Interviewer: The surface in question is a loop and the helix that follows it, on the glutaredoxin domain-containing protein from Microthrixaceae. A small three-helix binder covers it. These are the two chains at the start.
Target: MSDHHPPHAEAQSQDPAEVDDTERFVEFYWRPGCPFCMSLKHGLARAGIEMLPFNIWDDQRAADTVRSAAGGNETVPTVGFGGDFLVNPRPAEVLNLIATHDPEWAAELLGAETSKRRWFKRG
Starting binder: QKKLSKKEREKMLKEFYEFIGFYIMYRREGDYEFAEELKEKYREYQIKEYGITEEEFDRMMRIGEALQ

Here is the predicted structure of the unmutated complex.
């Protein structure tokens, strides 16, 4: 496995916030035509959770990963983070998984949600 | 014209009821752009996977929406 950051990106990627962002994503396992997959993807995006998507129909290694996580079945959506996996989770469960492995990231995500709600309630 | 077995039709309908639940939920939330995107991608999937016609999909949509 190789990081495909181009070598020239070092000068362009020296933003301190980018260092945090490059390590903060969940693995998102999905397939075409899966309504639960589309709904979860949408919910995670609304929560500001960055995803690295794996279409299990196009990627045998991703399919093998899901089978191991789901007890022998290729059940999607499946979310991976910190070496743990959730099968068919809701966005709140994904946030709890994030909190288990990266509590600071989870706190930042929750803070952004609170700020959005306060701004929407302008009197 | 593809004719579905009883098991294939039951699977197709179960998946359809899952989809329409999400579609209606997003419409009630006012997320019309995503609701329409979900419907269109799901329509393409059902046509490919089950060989249903667009007219049949539209009929199932009318029935499913009426049950809400």
């Amino acid at each position: 496995m190789s990081d495909h950051h181009p070598p020239h990106a070092e000068a362009q990627s020296q933003d301190p916030a980018e260092v945090d962002d490059t390590e903060r994503f969940v693995e998102f396992y999905w397939r075409p035509g899966c309504p639960f997959c589309m709904s979860l993807k949408h919910g995670l995006a609304r929560a500001g959770i960055e995803m690295l998507p794996f279409n299990i129909w196009d990627d045998q290694r991703a399919a093998d990963t899901v089978r191991s996580a789901a007890g022998g079945n290729e059940t999607v959506p499946t979310v991976g983070f910190g070496g743990d996996f959730l099968v068919n989770p809701r966005p709140a469960e994904v946030l709890n998984l994030i909190a288990t492995h990266d509590p600071e990231w989870a706190a930042e995500l929750l803070g952004a949600e609170t700020s959005k709600r306060r701004w929407f309630k302008r009197g | 014209q593809k004719k579905l077995s009883k098991k294939e039709r039951e699977k197709m309908l179960k998946e359809f009821y899952e989809f329409i639940g999400f579609y209606i939920m997003y419409r009630r939330e006012g997320d019309y752009e995503f609701a329409e995107e979900l419907k269109e991608k799901y329509r393409e999937y059902q046509i490919k996977e089950y060989g249903i016609t667009e007219e049949e999909f539209d009929r199932m949509m009318r029935i499913g929406e009426a049950l809400q």
What does the binder touch?

Designer: Mostly greasy surface with some positive charge at its edges. On the target, R31, P32, G33 and W57 sit in loops, while P35, F36, M38, S39, H42 and R46 lie on helices. The binder's first helix lays F19 and F22 against P35 and its neighbors, and Y26 reaches S39 and H42. Its second helix brings Y45 to P32, G33 and W57. Nothing here has been tested in a lab: the structures, and every verdict of better or worse, are computed. The starting design is the first baseline.

Interviewer: Begin in the middle of helix 1. What does F22Y do?

Designer: It ranks worse, so the starting design remains the baseline. F22 rests on the target's P35, F36 and S39. For Y22 the model offers no placement it trusts, so the new contacts can't be read. A likely reason is that tyrosine's added hydroxyl brings polarity into a mostly greasy contact.

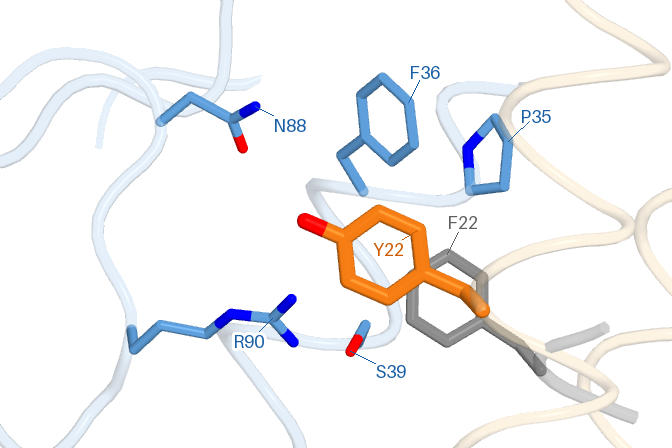
F22Y beside target residues P35, F36 and S39, with the old side chain gray, the new one orange and the target blue. Dashes in these pictures mark polar contacts in a single prediction; the text follows the consensus of the predictions, so the two can differ.

Interviewer: Now the loop between the first two helices. What about D31S?

Designer: This mutant is predicted to bind more weakly, and the baseline is unchanged. The binder's D31 hydrogen-bonds to the target's H42, with the positive R46 close by. The serine version has no reliable modelled pose. Serine is polar but uncharged, so the loss of a negative charge near R46 may be what hurts.

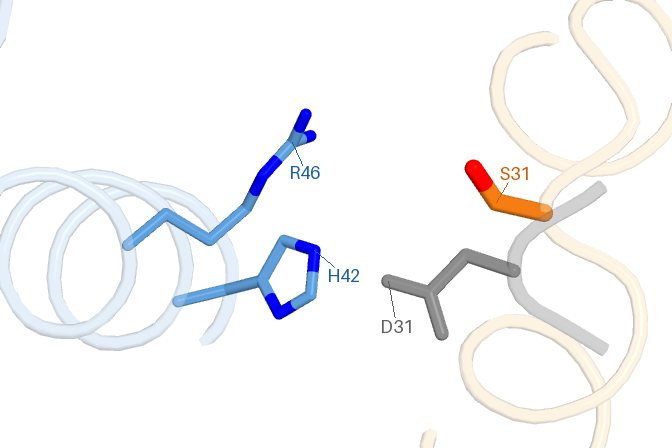
D31S near target residues H42 and R46.

Interviewer: On helix 2, Y45F removes a single hydroxyl. What is its effect?

Designer: Computed binding goes up, and Y45F becomes the new baseline. The ring touches P32, G33 and W57 on the target both before and after. Since the contacts match, the gain probably comes from no longer burying a polar hydroxyl against a greasy patch.

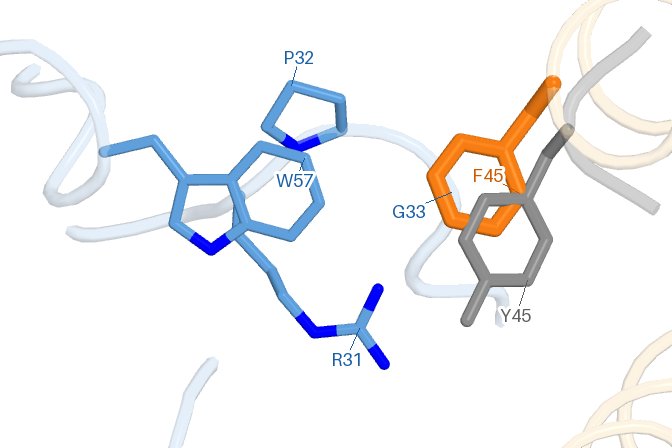
Y45F against target residues P32, G33 and W57, with R31 nearby.

Interviewer: Same position, different chemistry: F45E?

Designer: That one is expected to be a far weaker binder, so F45 stays in the baseline. The phenylalanine's contacts with P32, G33 and W57 can't be traced in the mutant, whose pose is too uncertain to read. Glutamate swaps a greasy ring for a negative charge, which proline and tryptophan are poorly suited to receive.

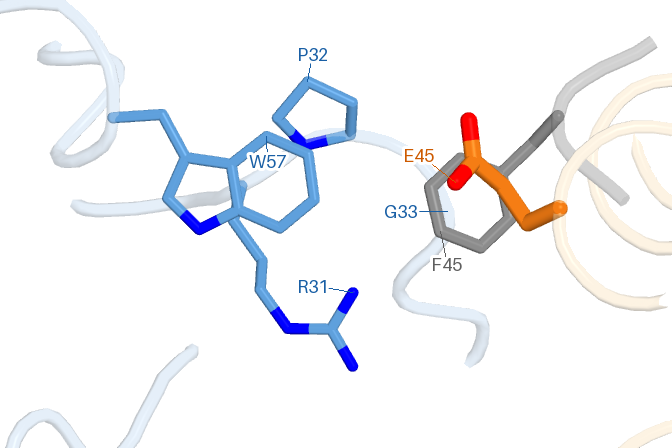
F45E at target residues P32, G33 and W57, with R31 nearby.

Interviewer: Back to helix 1, with the charged option F22E?

Designer: It ranks far worse, and the baseline keeps F22. The phenylalanine sits on the target's P35, F36 and S39, but the model can't settle on a position for E22. Charge is again the plausible culprit, because P35 and F36 offer nothing to balance it.

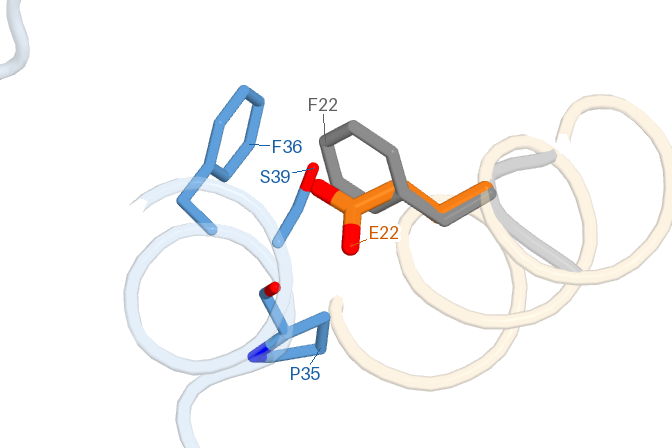
F22E, laid onto the earlier design's pose, by target residues P35, F36 and S39.

Interviewer: And F22M, which is uncharged and flexible?

Designer: Computed binding goes down, though not as drastically as with glutamate, and the baseline holds. M22 still touches P35, F36 and S39, just as F22 does. The contact list therefore doesn't explain the drop. It shows only that reaching the right target residues isn't enough.

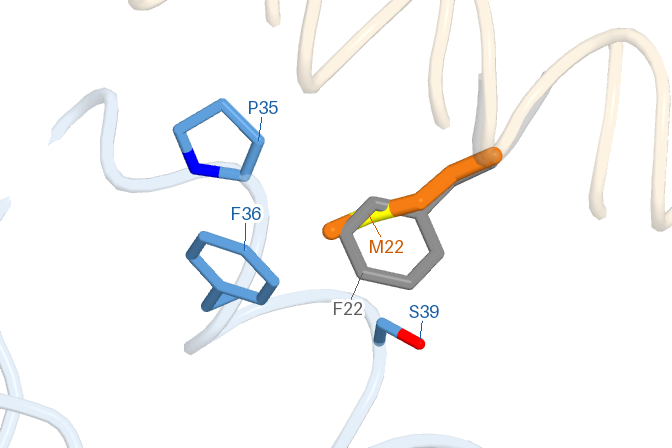
F22M over target residues P35, F36 and S39.

Interviewer: Further along helix 1, what happens with Y26N?

Designer: The mutation is computed to be strongly unfavorable, so Y26 stays. In the baseline this tyrosine does two jobs: it hydrogen-bonds to the target's S39 and its ring lies against H42. No dependable pose emerges for N26. Asparagine can still hydrogen-bond, but it is smaller and has no ring, so the loss of aromatic bulk is a reasonable suspect.

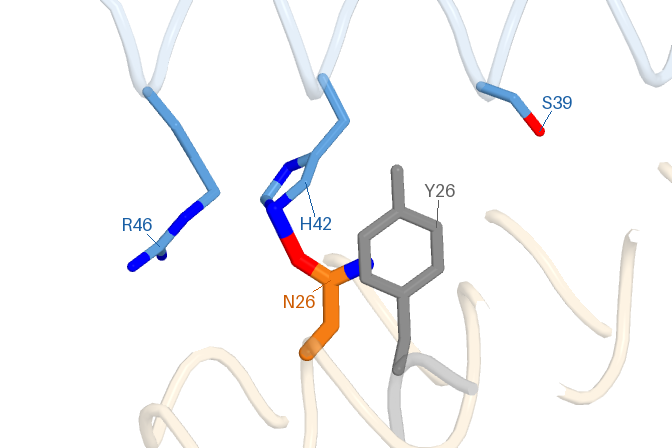
Y26N near target residues S39, H42 and R46.

Interviewer: E18D keeps the charge and shortens the side chain by one carbon. How does it fare?

Designer: It is predicted to bind far more weakly, and the baseline is unchanged. E18 runs along the target's P35 and F36, while D18 can't be placed with confidence. With the charge the same, the shorter reach is the likelier problem.

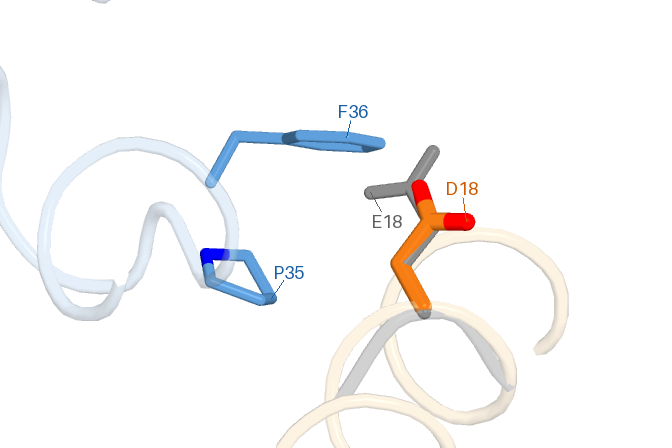
E18D, laid onto the earlier design's pose, at target residues P35 and F36.

Interviewer: R59E is on helix 3, and it reverses a charge. What does it do?

Designer: The mutant ranks far better and becomes the new baseline, now carrying Y45F + R59E. Yet neither R59 nor E59 makes a steady contact with the target. The interface doesn't explain this gain, so its cause stays open.

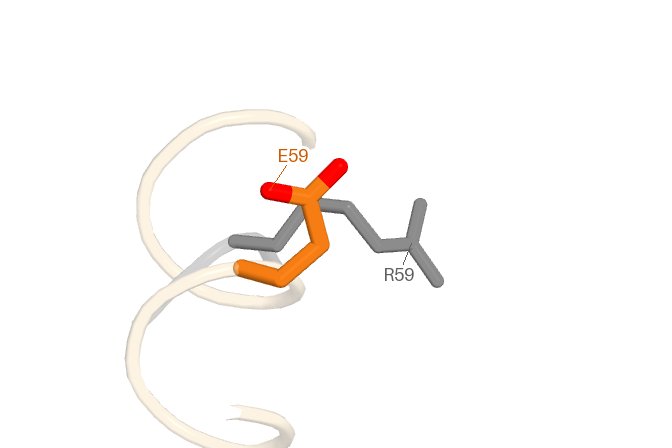
R59E on the binder's third helix, with no target residue close enough to be drawn.

Interviewer: Near the start of helix 1, what about E15D?

Designer: Computed binding goes down, and E15 is retained. The binder's E15 forms a salt bridge with the target's R31, and D15 forms one too. The pairing survives, so the contacts alone don't account for the loss. Aspartate's shorter side chain may hold that partner less comfortably.

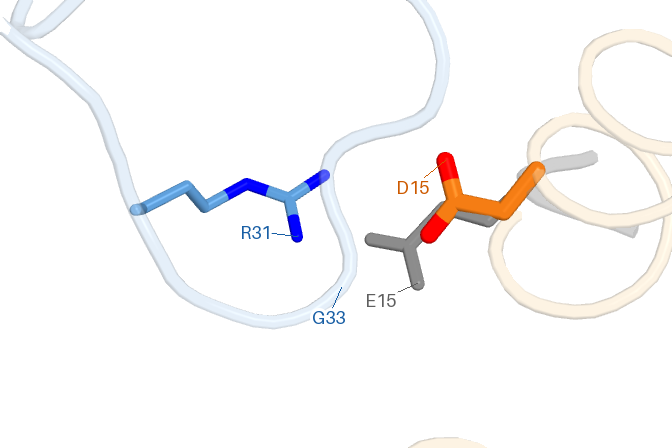
E15D facing target residues R31 and G33.

Interviewer: Returning to helix 2, F45H keeps a ring but makes it more polar. What is the result?

Designer: It is expected to be a much weaker binder, so the baseline keeps F45. Where the phenylalanine touches P32, G33 and W57, H45 still meets P32 and G33 but loses W57. The histidine ring is smaller and more polar, which probably suits this greasy spot less well.

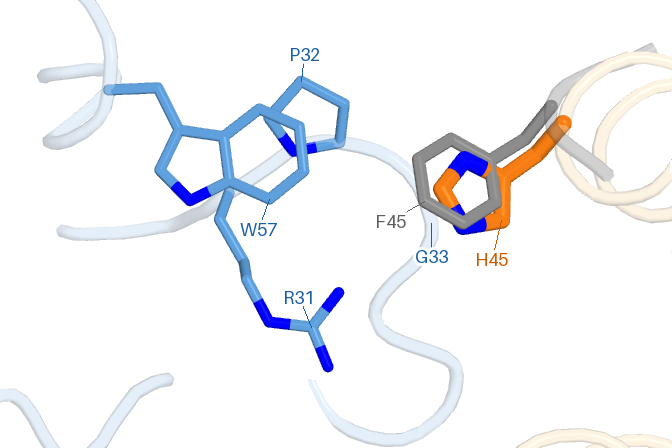
F45H by target residues P32, G33 and W57, with R31 nearby.

Interviewer: F19L trades an aromatic ring for a branched aliphatic chain. Better or worse?

Designer: Worse: the mutant is predicted to bind more weakly, and F19 stays. In the baseline F19 lies against the target's P35, and L19 makes only marginal contact there. The binder's Y42 picks up G33, but that doesn't rescue the prediction. Leucine has less surface to offer than a phenyl ring, which fits the thinner contact.

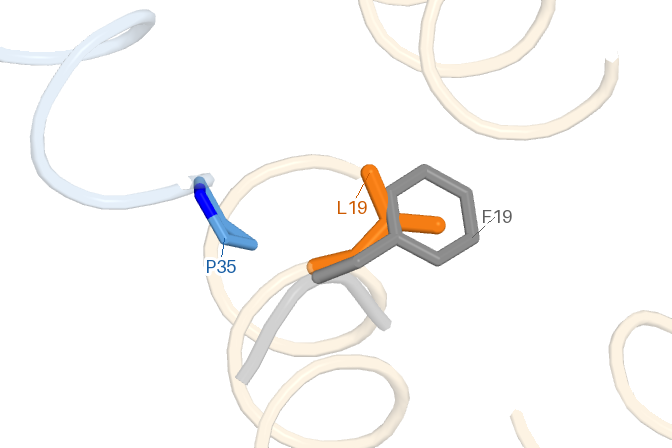
F19L at target residue P35.

Interviewer: F45Y puts the original tyrosine back, now alongside R59E. Does that matter?

Designer: It does: the mutant ranks worse, and F45 remains in the baseline. Y45 holds on to P32 and G33 but no longer reaches W57, and elsewhere the binder's E18 lets go of P35. This agrees with the earlier swap in the other direction, and the hydroxyl again looks like the burden.

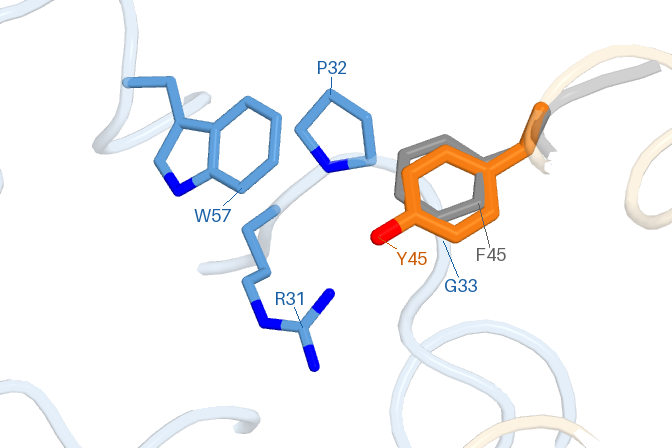
F45Y against target residues P32, G33 and W57, with R31 nearby.

Interviewer: Position 22 once more, this time F22L?

Designer: This mutation is computed to be favorable, and it joins the baseline. L22 covers P35, F36 and S39, as F22 does. Around it, the binder's E15 gains P35, F34 gains S39 and K41 gains M38. Leucine is greasy and smaller than phenylalanine, so it may let the neighbors settle closer. That is only a guess, and it doesn't show why methionine falls short.

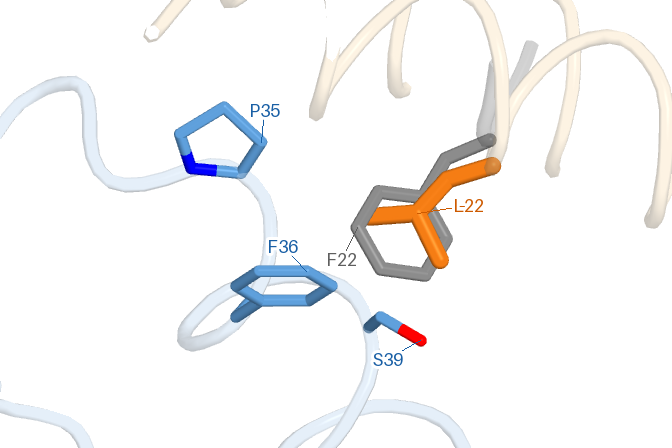
F22L over target residues P35, F36 and S39.

Interviewer: Y42Q, on helix 2, replaces a ring with an amide. What changes?

Designer: Very little: the mutant ranks about level, so the baseline keeps Y42. The tyrosine rests on the target's P35 and M38, whereas Q42 only grazes G33 and P35. Meanwhile the binder's F34 gains M38 and E15 loses P35. Those shifts may roughly cancel, which would make this position tolerant.

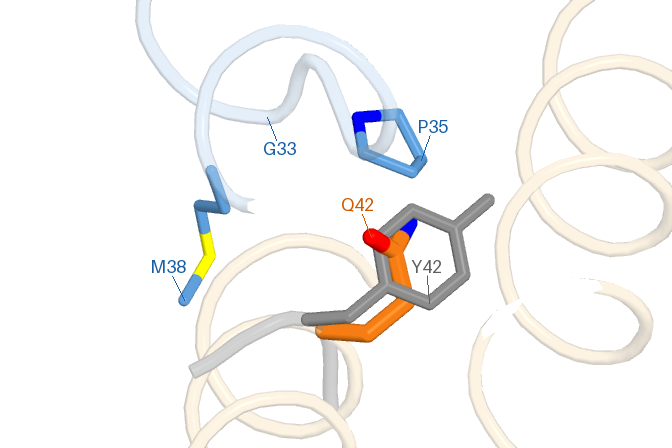
Y42Q near target residues G33, P35 and M38.

Interviewer: And E18Q, which drops the charge but keeps the length?

Designer: Computed binding holds steady, and the baseline is not replaced. Q18 keeps E18's contacts with P35 and F36, although the binder's E15 loses its touch on P35. Next to the sharp drop with aspartate, this suggests that length matters more than charge at position 18.

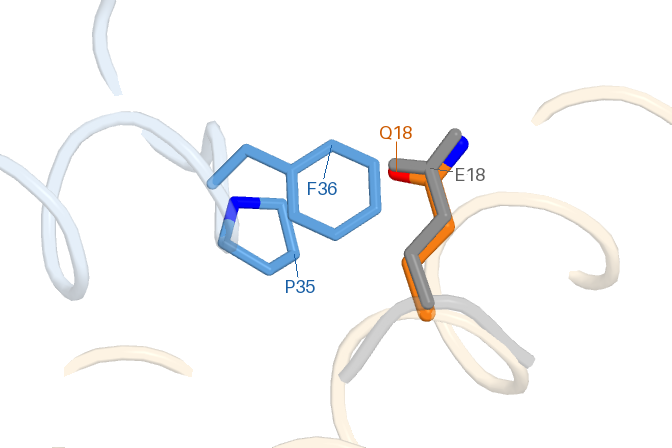
E18Q along target residues P35 and F36.

Interviewer: Which design stands as the overall best?

Designer: The one carrying Y45F + R59E + F22L. It is predicted to bind far more tightly than the starting design, with a confident modelled interface.
Best design: QKKLSKKEREKMLKEFYEFIGLYIMYRREGDYEFAEELKEKYREFQIKEYGITEEEFDEMMRIGEALQ

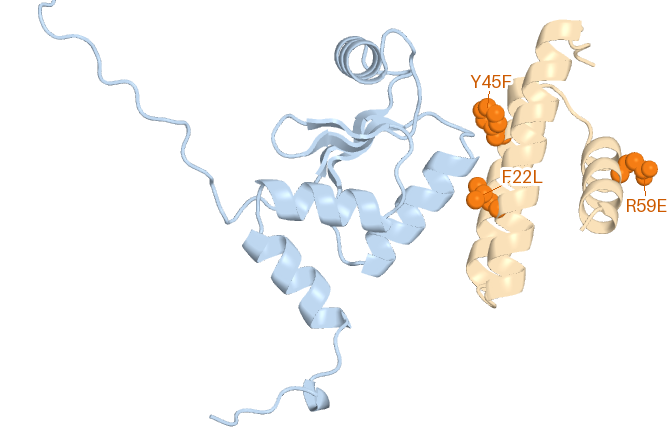
The whole final complex, with the target pale blue, the binder pale orange, and the side chains that differ from the start as orange spheres.

Interviewer: So what does this target want from a binder?

Designer: The predictions favor a greasy core with well-placed polar contacts around it. Position 45 wants phenylalanine against the target's P32, G33 and W57; tyrosine ranks lower, and histidine and glutamate do much worse. Position 22 favors leucine over P35, F36 and S39, ahead of phenylalanine, which itself outranks methionine, tyrosine and especially glutamate. At position 19, phenylalanine covers P35 better than leucine.

Around that core, position 26 favors tyrosine over asparagine, to reach S39 and H42. Position 31 prefers aspartate to serine near H42 and R46. Position 15 favors glutamate over aspartate opposite R31. Position 18 needs length: glutamate and glutamine rank alike, while aspartate is to be avoided. Position 42 accepts tyrosine or glutamine.

Position 59 also favors glutamate over arginine, but without a visible contact, that is an observation rather than a rule. The broader caution is to keep charge and stray hydroxyls out of the greasy contacts at 22 and 45, and not to assume that a preserved contact means preserved binding, even in prediction.